The target was an AsnC/Lrp ligand binding domain-containing transcription regulator from a Candidatus Bathyarchaeota archaeon.

Target sequence: MRAYILVDIQPGRESDILTHLATVEGIVYADVVHGAFDLVVVLEGDPETIDKTIMRIRRLPYVKKTESMLSFHPTSWEELSYELSSGTMAKSRVERT

Starting antibody Fv, numbered sequentially along each chain: VH: QVQLVQSGAELKKPGSSVKVSCKASGYSIANSVMNWVKQAPGQGLEWIGRINTLYDEIHYNQDFKDKATLTVDKSTNTAYMELSSLRSEDTAVYYCARRAFTRLQDWGQGTLVTVSS VL: DIQMTQSPSTLSASVGDRVTITCKASENISYTVSWYQQKPGKAPKLLIYGASNLQTGVPSRFSGSGSGTDFTLTISSLQPDDFATYYCGQKGYGEFTFGQGTKVEVK

A model of the two together, with the target as the first chain:
């Protein structure tokens, strides 16, 4: 299972929080973004591990708010690219839950 | 820059113990994950375990849970691995490595532990 | 416990060859693969993380691909400095696991 966690942090603390995020079990990726949130954090694991990891992220210093988006059936970029490149029929749509 | 410097080679007798040190510089070990890896002569890499100092959590490879003990001294910025009840199959190079997300980012130079009678 | 199976175990190649090393995970690990290079008497060195991201300072002839269970390290044009042993590695929730290694040697 994959989760995307949108994180709002204290301004100017992006590199500090990335240092902490690098130690959190269950986090596979994090990126600085622009918009309503400051970071996107990607989690992988079973539902219990994802829940524990979300709670750990919320307790990190400089974290103001989190929003969680769960993906139960993630599609890889390679699977999607293969379908598009072999496309002799109508485009396939990526299915998400 | 991040650097991990390990203690020197050890020659040990069967049944004894050894404590390998891994001194970190360029970052604080206090909010980090230190991993330990075994490489027996002519063999591949085998993960021993990790210590997460942010959460004070230790995870061992099941094969090493009765062999290895991982500790950290935050005041000296140094990680330690102790191997107990040494046997000839414990002869290996032992590495410390700092984890960032899912990768072993920075590695120590290795410590050769030789167990012979 | 996730197992990583590398192939081949040994690969004979010449300078200029395109080299491909594969790693197969025993279960879906998304893209959480890293690749390491080790020369005799030296510590392993990180080359690739997240299946396809090149570590800083690693030559662009190295590339990685794959997701799910099947992963590939490619050296586009082998150089003399590239004769080494290569390992894939994967961090699960409890454990870190390595492939058994692929030795790339002079043909």
């Amino acid at each position: 299972m994959r989760a995307y966690i949108l994180v709002d942090i204290q301004p100017g603390r992006e590199s500090d929080i990335l240092t902490h995020l690098a130690t959190v079990e269950g986090i596979v990726y994090a990126d600085v973004v622009h918009g309503a949130f400051d970071l996107v954090v990607v989690l992988e694991g079973d539902p219990e591990t994802i829940d524990k990891t979300i709670m750990r992220i919320r307790r990190l210093p400089y974290v103001k708010k989190t929003e969680s988006m769960l993906s139960f059936h993630p599609t890889s970029w390679e699977e999607l690219s293969y379908e598009l490149s072999s496309g002799t029929m109508a485009k396939s749509r990526v299915e998400r839950t | 820059q991040v650097q991990l410097v390990q203690s020197g080679a050890e020659l040990k007798k069967p049944g004894s113990s050894v404590k390998v040190s891994c001194k970190a510089s360029g970052y604080s070990i206090a909010n980090s994950v230190m991993n330990w890896v075994k490489q027996a002569p002519g063999q591949g890499l085998e993960w021993i375990g990790r210590i997460n100092t942010l959460y004070d959590e230790i995870h061992y490879n099941q094969d090493f849970k009765d062999k290895a003990t991982l500790t950290v001294d935050k005041s000296t910025n140094t990680a330690y691995m102790e191997l107990s009840s040494l046997r000839s199959e414990d002869t290996a190079v032992y590495y410390c490595a700092r984890r960032a997300f899912t990768r072993l980012q920075d590695w120590g130079q290795g410590t050769l532990v030789t167990v012979s009678s | 416990d996730i197992q990583m199976t590398q192939s081949p175990s040994t690969l004979s190649a010449s300078v200029g060859d395109r080299v491909t090393i594969t790693c197969k995970a025993s279960e879906n690990i998304s893209y959480t693969v890293s690749w390491y290079q080790q020369k005799p008497g030296k510590a392993p060195k990180l080359l690739i993380y997240g299946a396809s991201n090149l570590q800083t300072g690693v030559p662009s002839r190295f590339s990685g691909s794959g997701s799910g269970t099947d992963f590939t390290l490619t050296i586009s044009s082998l150089q003399p400095d590239d004769f080494a042993t290569y390992y894939c590695g994967q961090k699960g929730y409890g454990e870190f696991t390595f492939g058994q290694g692929t030795k790339v040697e002079v043909k």

All structures and binding changes described here are computed predictions rather than experimental observations.

The first round combined heavy R99N, heavy T102Y and light K91N. Heavy R99 and light K91 had formed salt bridges with target E25, the arginine also hydrogen bonding to the backbone of target T23, while heavy T102 had rested against target V28. Predicted binding was greatly reduced, and the starting design remained the running best. No reliable binding pose emerged. Lost charge pairing and crowding by the tyrosine were both plausible causes, but the round could not separate them.

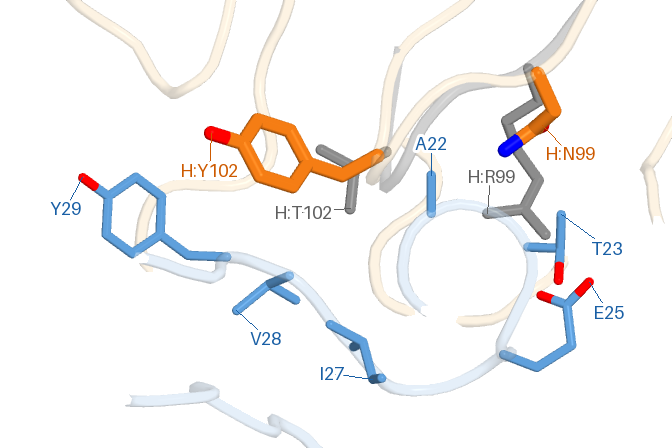
Heavy R99N and T102Y are laid onto the earlier pose near target T23, E25 and V28, with old side chains gray, new ones orange and target residues blue. In every panel, a dashed line is a polar contact in that particular model; the text counts only contacts that most of the models share.

Round two tried heavy R50K, replacing another salt bridge partner of target E25. The swap was predicted to be tolerated, without displacing the running best. Lysine kept the bridge, and the backbone of light G94 gained a hydrogen bond to the same glutamate. Either positive side chain could apparently reach it.

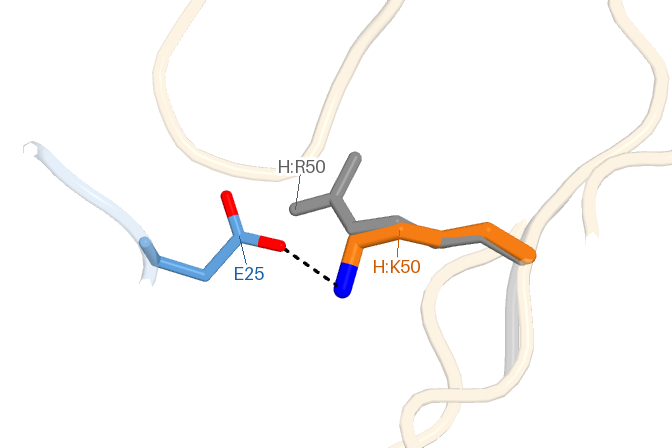
Heavy R50K is shown beside target E25.

In round three, heavy T102L changed the small polar residue lying against V28, on a target strand. Computed binding went down sharply, and the antibody could not be placed with confidence. Together with the earlier tyrosine variant, this suggested little room for a larger side chain, although loss of the threonine hydroxyl might also have mattered.

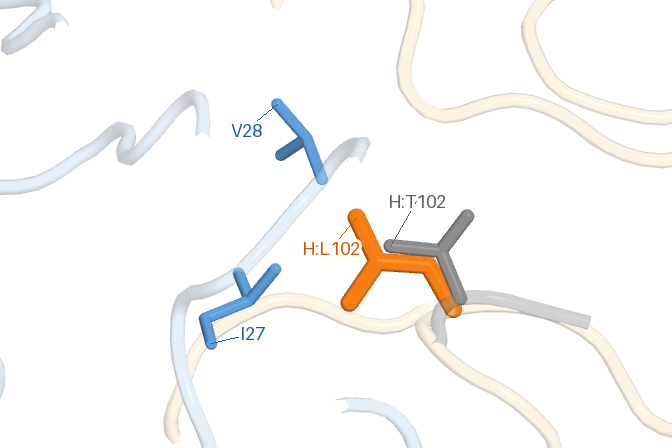
Heavy T102L is shown with target I27 and V28.

Round four made light K91R, exchanging the lysine paired with target E25 for another positive residue. The variant ranked worse and gave no dependable pose. Charge alone seemed insufficient here, perhaps because arginine's broad, flat tip did not fit where lysine's compact amine had.

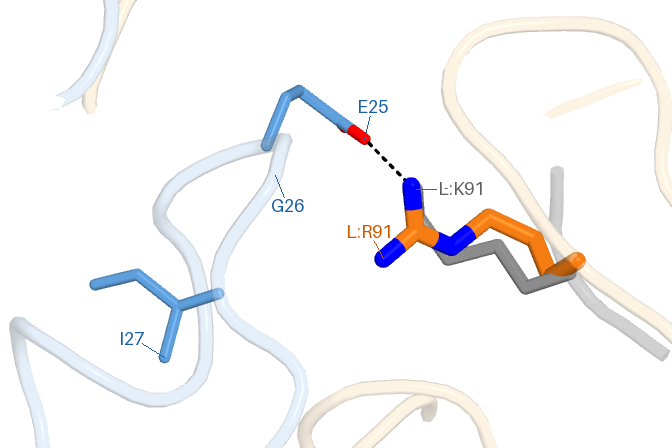
Light K91R appears alongside target E25, G26 and I27.

Round five returned to the heavy R50 salt bridge with target E25, this time with heavy R50P. Predicted binding was essentially unchanged, so the starting design was kept. Proline made no lasting contact, and the pose shifted, breaking the bridges from heavy R99 to target E25 and from heavy E57 to target R56. Heavy E57 also approached the like-charged target E25. However, heavy L54 now met target T23, and heavy Y55 hydrogen bonded to the backbone of target E25, which may have offset the losses.

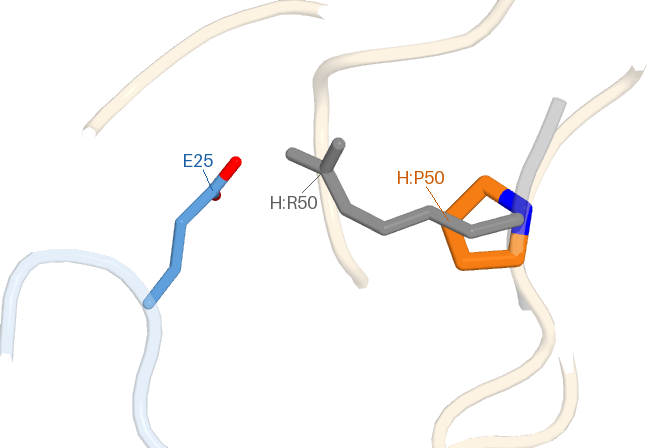
Heavy R50P is drawn with target E25.

In round six, heavy N31K replaced an asparagine that lay against H20 on a target helix. The variant ranked about level with the running best and was not adopted. Lysine touched the same histidine and found no salt bridge, so its charge appeared to add little.

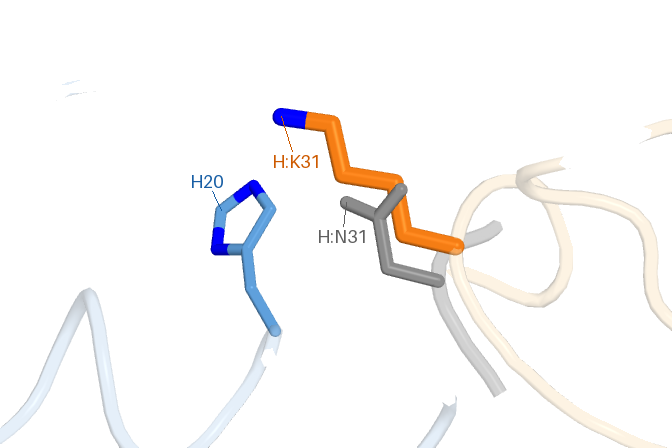
Heavy N31K is shown next to target H20.

Round seven tested heavy Y55F, removing the hydroxyl from a CDR-H2 ring that sat against target V24 and R56. Predicted affinity was higher, and this became the running best. In a shifted pose, phenylalanine retained those neighbors and also reached target L60. Burying a hydroxyl costs energy unless it finds a hydrogen bond partner, so the plain ring probably settled more easily against this largely nonpolar patch.

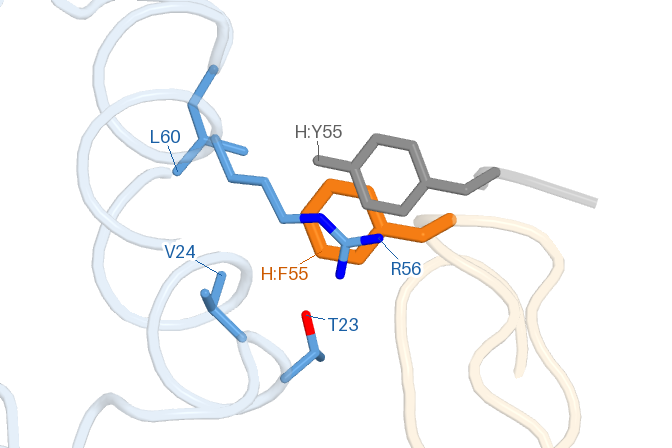
Heavy Y55F is shown among target T23, V24, R56 and L60.

Round eight added heavy R99K to that design, at the CDR-H3 arginine that engaged both target E25 and the backbone of target T23. The swap was predicted to be severely damaging, and no trustworthy pose was found. Lysine preserved the charge but presumably could not span both partners as arginine's branched tip had.

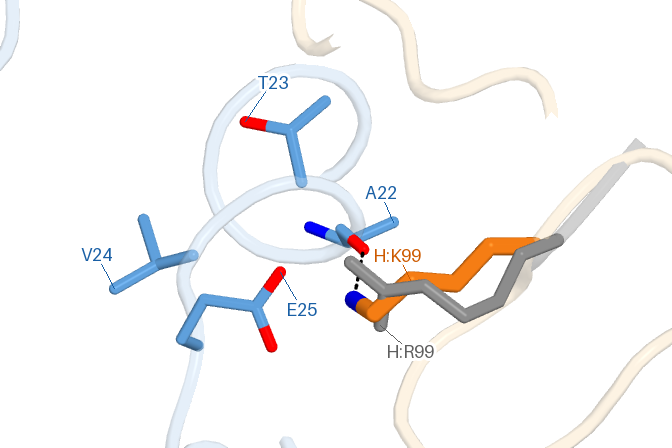
Heavy R99K appears with target A22, T23, V24 and E25.

Round nine brought together heavy A100L, light Y31T and light G94Y. Heavy A100 had only grazed target A22, light Y31 had leaned on target R2, and light G94 had lacked a consistent partner. Predicted binding was improved, and all three swaps joined heavy Y55F in the running best.

Heavy L100 now packed against target A22, while light Y94 lay against target E25 and hydrogen bonded to target K52. Light T31 merely brushed target E44. As the pose moved, heavy N52 gained a hydrogen bond to target E25, and heavy R99 to the backbone of target A22. Against that, light K91 lost its salt bridge and heavy E57 drew close to the negative target E25. Filling unused space may have outweighed these costs, but no single swap could be credited.

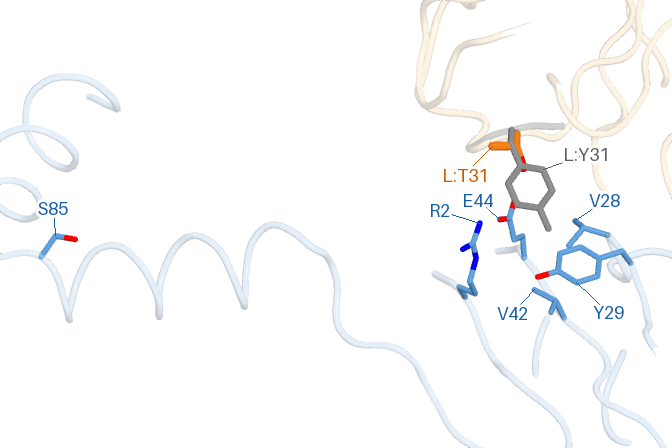
Light Y31T is shown with nearby target residues, including R2, V28 and E44.

In round ten, heavy N31S shortened the side chain resting on target H20. Computed binding held about steady, and the running best stood. Serine only skimmed target T19, H20 and T23. With both longer and shorter replacements tolerated, this position seemed to contribute little.

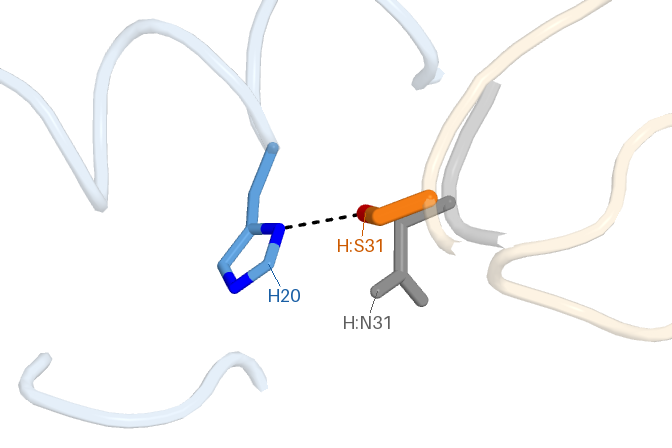
Heavy N31S is drawn beside target H20.

Round eleven introduced heavy F101L. The CDR-H3 phenylalanine had nestled among target L21, A22, I27 and A30, between a helix and a strand, with its backbone hydrogen bonded to that of target A22. Predicted affinity was lower. Leucine kept the backbone bond and the packing against target A22 and I27, but lost L21 and A30. It was hydrophobic, yet probably too small to fill the same space.

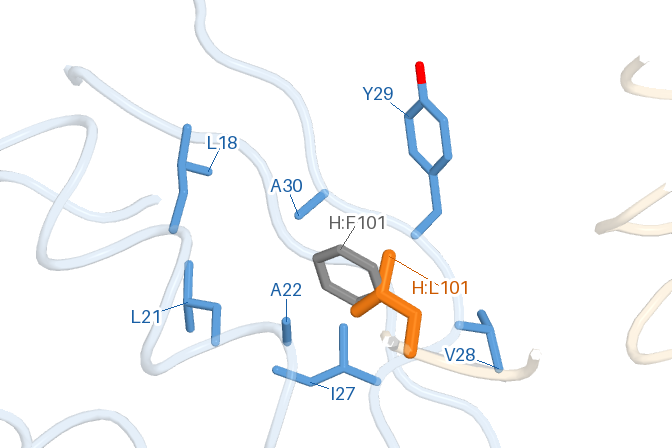
Heavy F101L is shown amid target residues including L21, A22, I27 and A30.

Round twelve combined heavy R99K, light S30T and light Y94L. Heavy R99 had bridged to target E25 and bonded to the backbone of target A22 and T23. Light S30 had hydrogen bonded to target E44, and light Y94 had contacted target E25 and K52. The set was predicted to be tolerated, though it was not carried forward.

Heavy K99 kept only the bond to target A22. Light T30 both bonded to and packed against target E44, and light L94 touched target E25 but lost K52. Elsewhere, light T32 settled onto target V28, and light Y93 lost a hydrogen bond to target T53. The contrast with round eight suggested that the cost of heavy R99K depended on context, cushioned here by its companion swaps or by those from round nine.

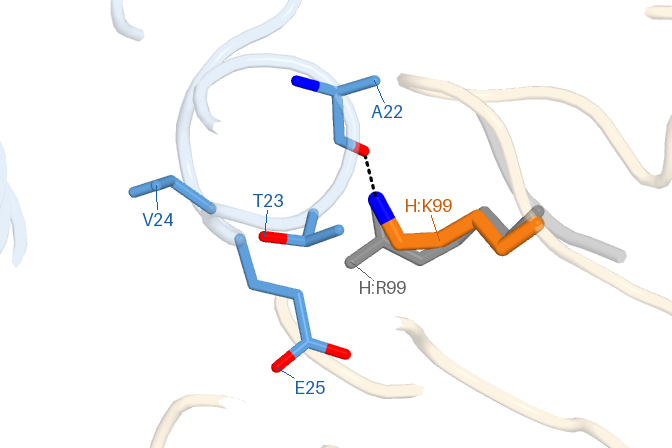
Heavy R99K is shown near target A22, T23, V24 and E25.

In round thirteen, heavy E57P removed a glutamate that formed a salt bridge with target R56 but also sat near the like-charged target E25. The variant ranked far worse. Proline had no stable contact, and although heavy D56 took over the bridge, heavy L54 lost target H20 and light Y93 lost its bond to target T53. Proline restricts the backbone, so it may have distorted CDR-H2 enough to outweigh any relief from repulsion.

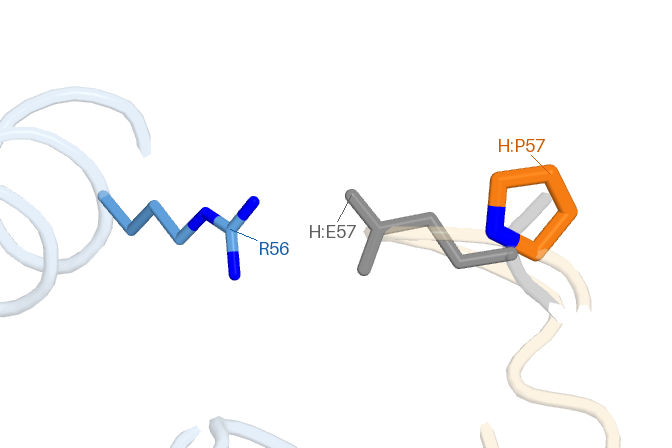
Heavy E57P appears beside target R56.

Round fourteen made heavy F55I, R99N and F101W together. Heavy F55 had covered target V24, R56 and L60, heavy R99 had held target A22, T23 and E25, and heavy F101 had occupied the hollow around target L21 and I27. Computed binding went down steeply, leaving no credible pose to inspect. Altering several central contacts at once probably asked too much, and tryptophan's own effect remained unknown.

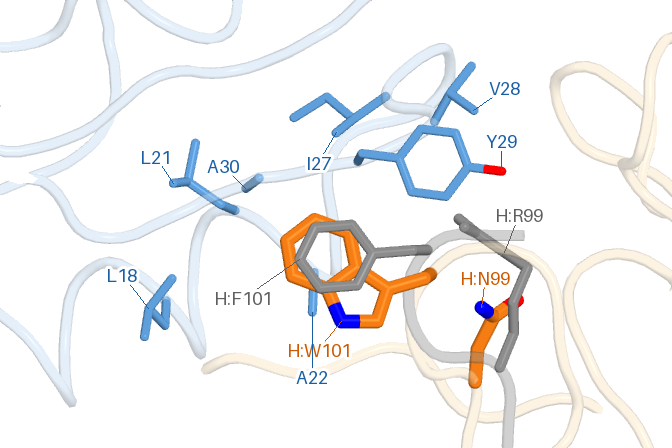
Heavy F101W and R99N are drawn with target residues including L21, A22, I27 and A30.

Round fifteen tested heavy R99K and F101Q with light T32P. The heavy residues had supplied the same polar network and hydrophobic packing, whereas light T32 had made only glancing contact with target V28 and E44. Predicted affinity was much lower, and the pose was uncertain. A polar glutamine in a nonpolar hollow was a plausible cause, though the lysine or proline could also have contributed.

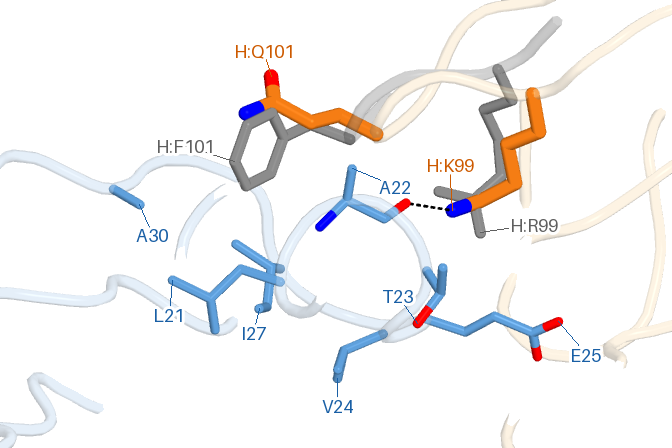
Heavy F101Q and R99K are shown with target residues including L21, T23, E25 and I27.

In round sixteen, heavy F101I alone replaced the ring contacting target L21, A22, I27 and A30. Predicted binding was reduced. Isoleucine preserved the backbone hydrogen bond and touched target A22, I27 and V28, with light T32 also meeting target V28. Like leucine, it missed target L21 and A30, strengthening the inference that the ring's reach mattered.

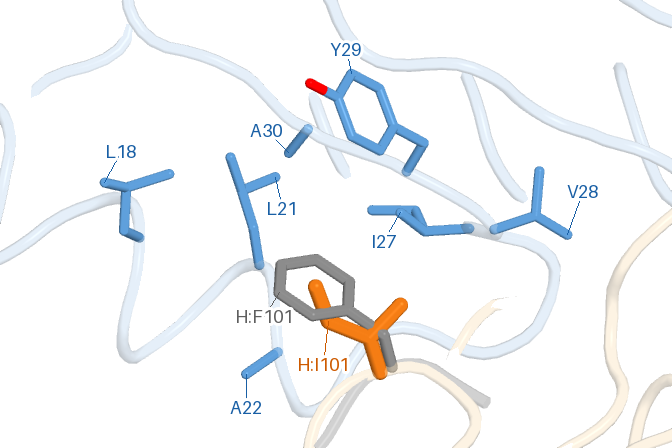
Heavy F101I appears among target residues including L21, A22, I27, V28 and A30.

Round seventeen tried light G92S, at a CDR-L3 glycine with no persistent target contact. The swap was predicted to be advantageous and entered the running best. Serine made no steady contact either, but light K91 regained its salt bridge with target E25, light T32 packed against target V28, and heavy E57 no longer sat close to target E25. Meanwhile, light Y93 lost its bond to target T53, and light Y94 its packing against target E25. Serine is less flexible than glycine and may have steadied the loop, an indirect effect that the contacts could not establish.

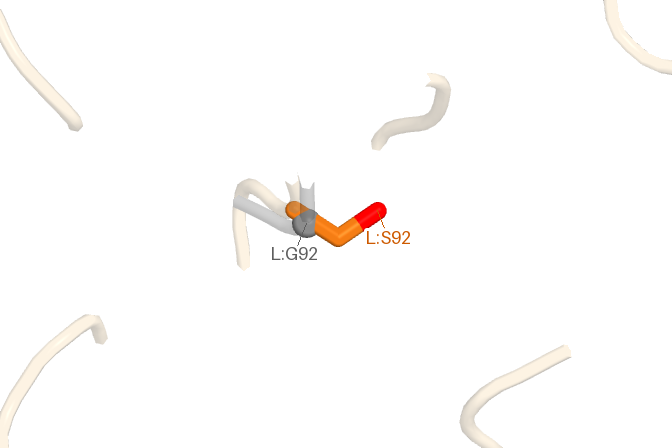
Light G92S is shown with no target residue near enough to be drawn.

The overall best design carried heavy Y55F and A100L with light Y31T, G92S and G94Y. It ranked far better than the start, and its interface was predicted with confidence.

Final sequences: VH: QVQLVQSGAELKKPGSSVKVSCKASGYSIANSVMNWVKQAPGQGLEWIGRINTLFDEIHYNQDFKDKATLTVDKSTNTAYMELSSLRSEDTAVYYCARRLFTRLQDWGQGTLVTVSS VL: DIQMTQSPSTLSASVGDRVTITCKASENISTTVSWYQQKPGKAPKLLIYGASNLQTGVPSRFSGSGSGTDFTLTISSLQPDDFATYYCGQKSYYEFTFGQGTKVEVK

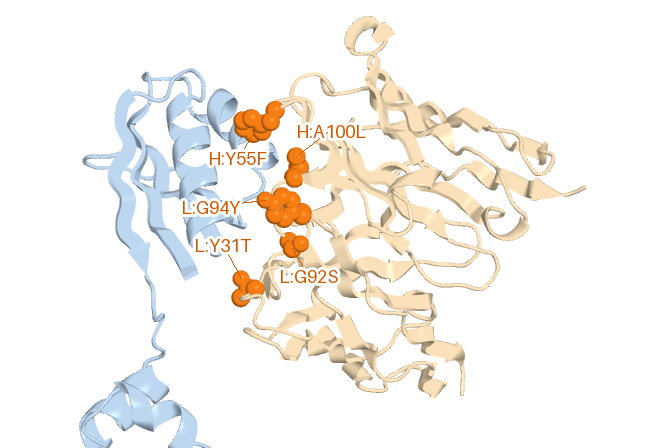
The whole final complex is shown with the target pale blue, the binder pale orange and the side chains that differ from the start as orange spheres.

Overall, the predictions favored hydrophobic packing on either side of a polar network centered on target E25. Phenylalanine was preferred at heavy 101, reaching target L21 and A30, and at heavy 55, against target V24 and R56. The network was best served by arginine at heavy 99 and lysine at light 91, while glutamate at heavy 57 paired with target K52 and R56. Serine was favored at light 92, and heavy L100, light T31 and light Y94 were supported only as a group. Heavy 31 and heavy 50 accepted the replacements tried without predicted gain.

The predictions argued against smaller aliphatic residues at heavy 101, added bulk in place of heavy T102 beside target V28, and proline at heavy 57. They also discouraged treating lysine and arginine as interchangeable around target E25, where the computed result depended on both the position and the surrounding design.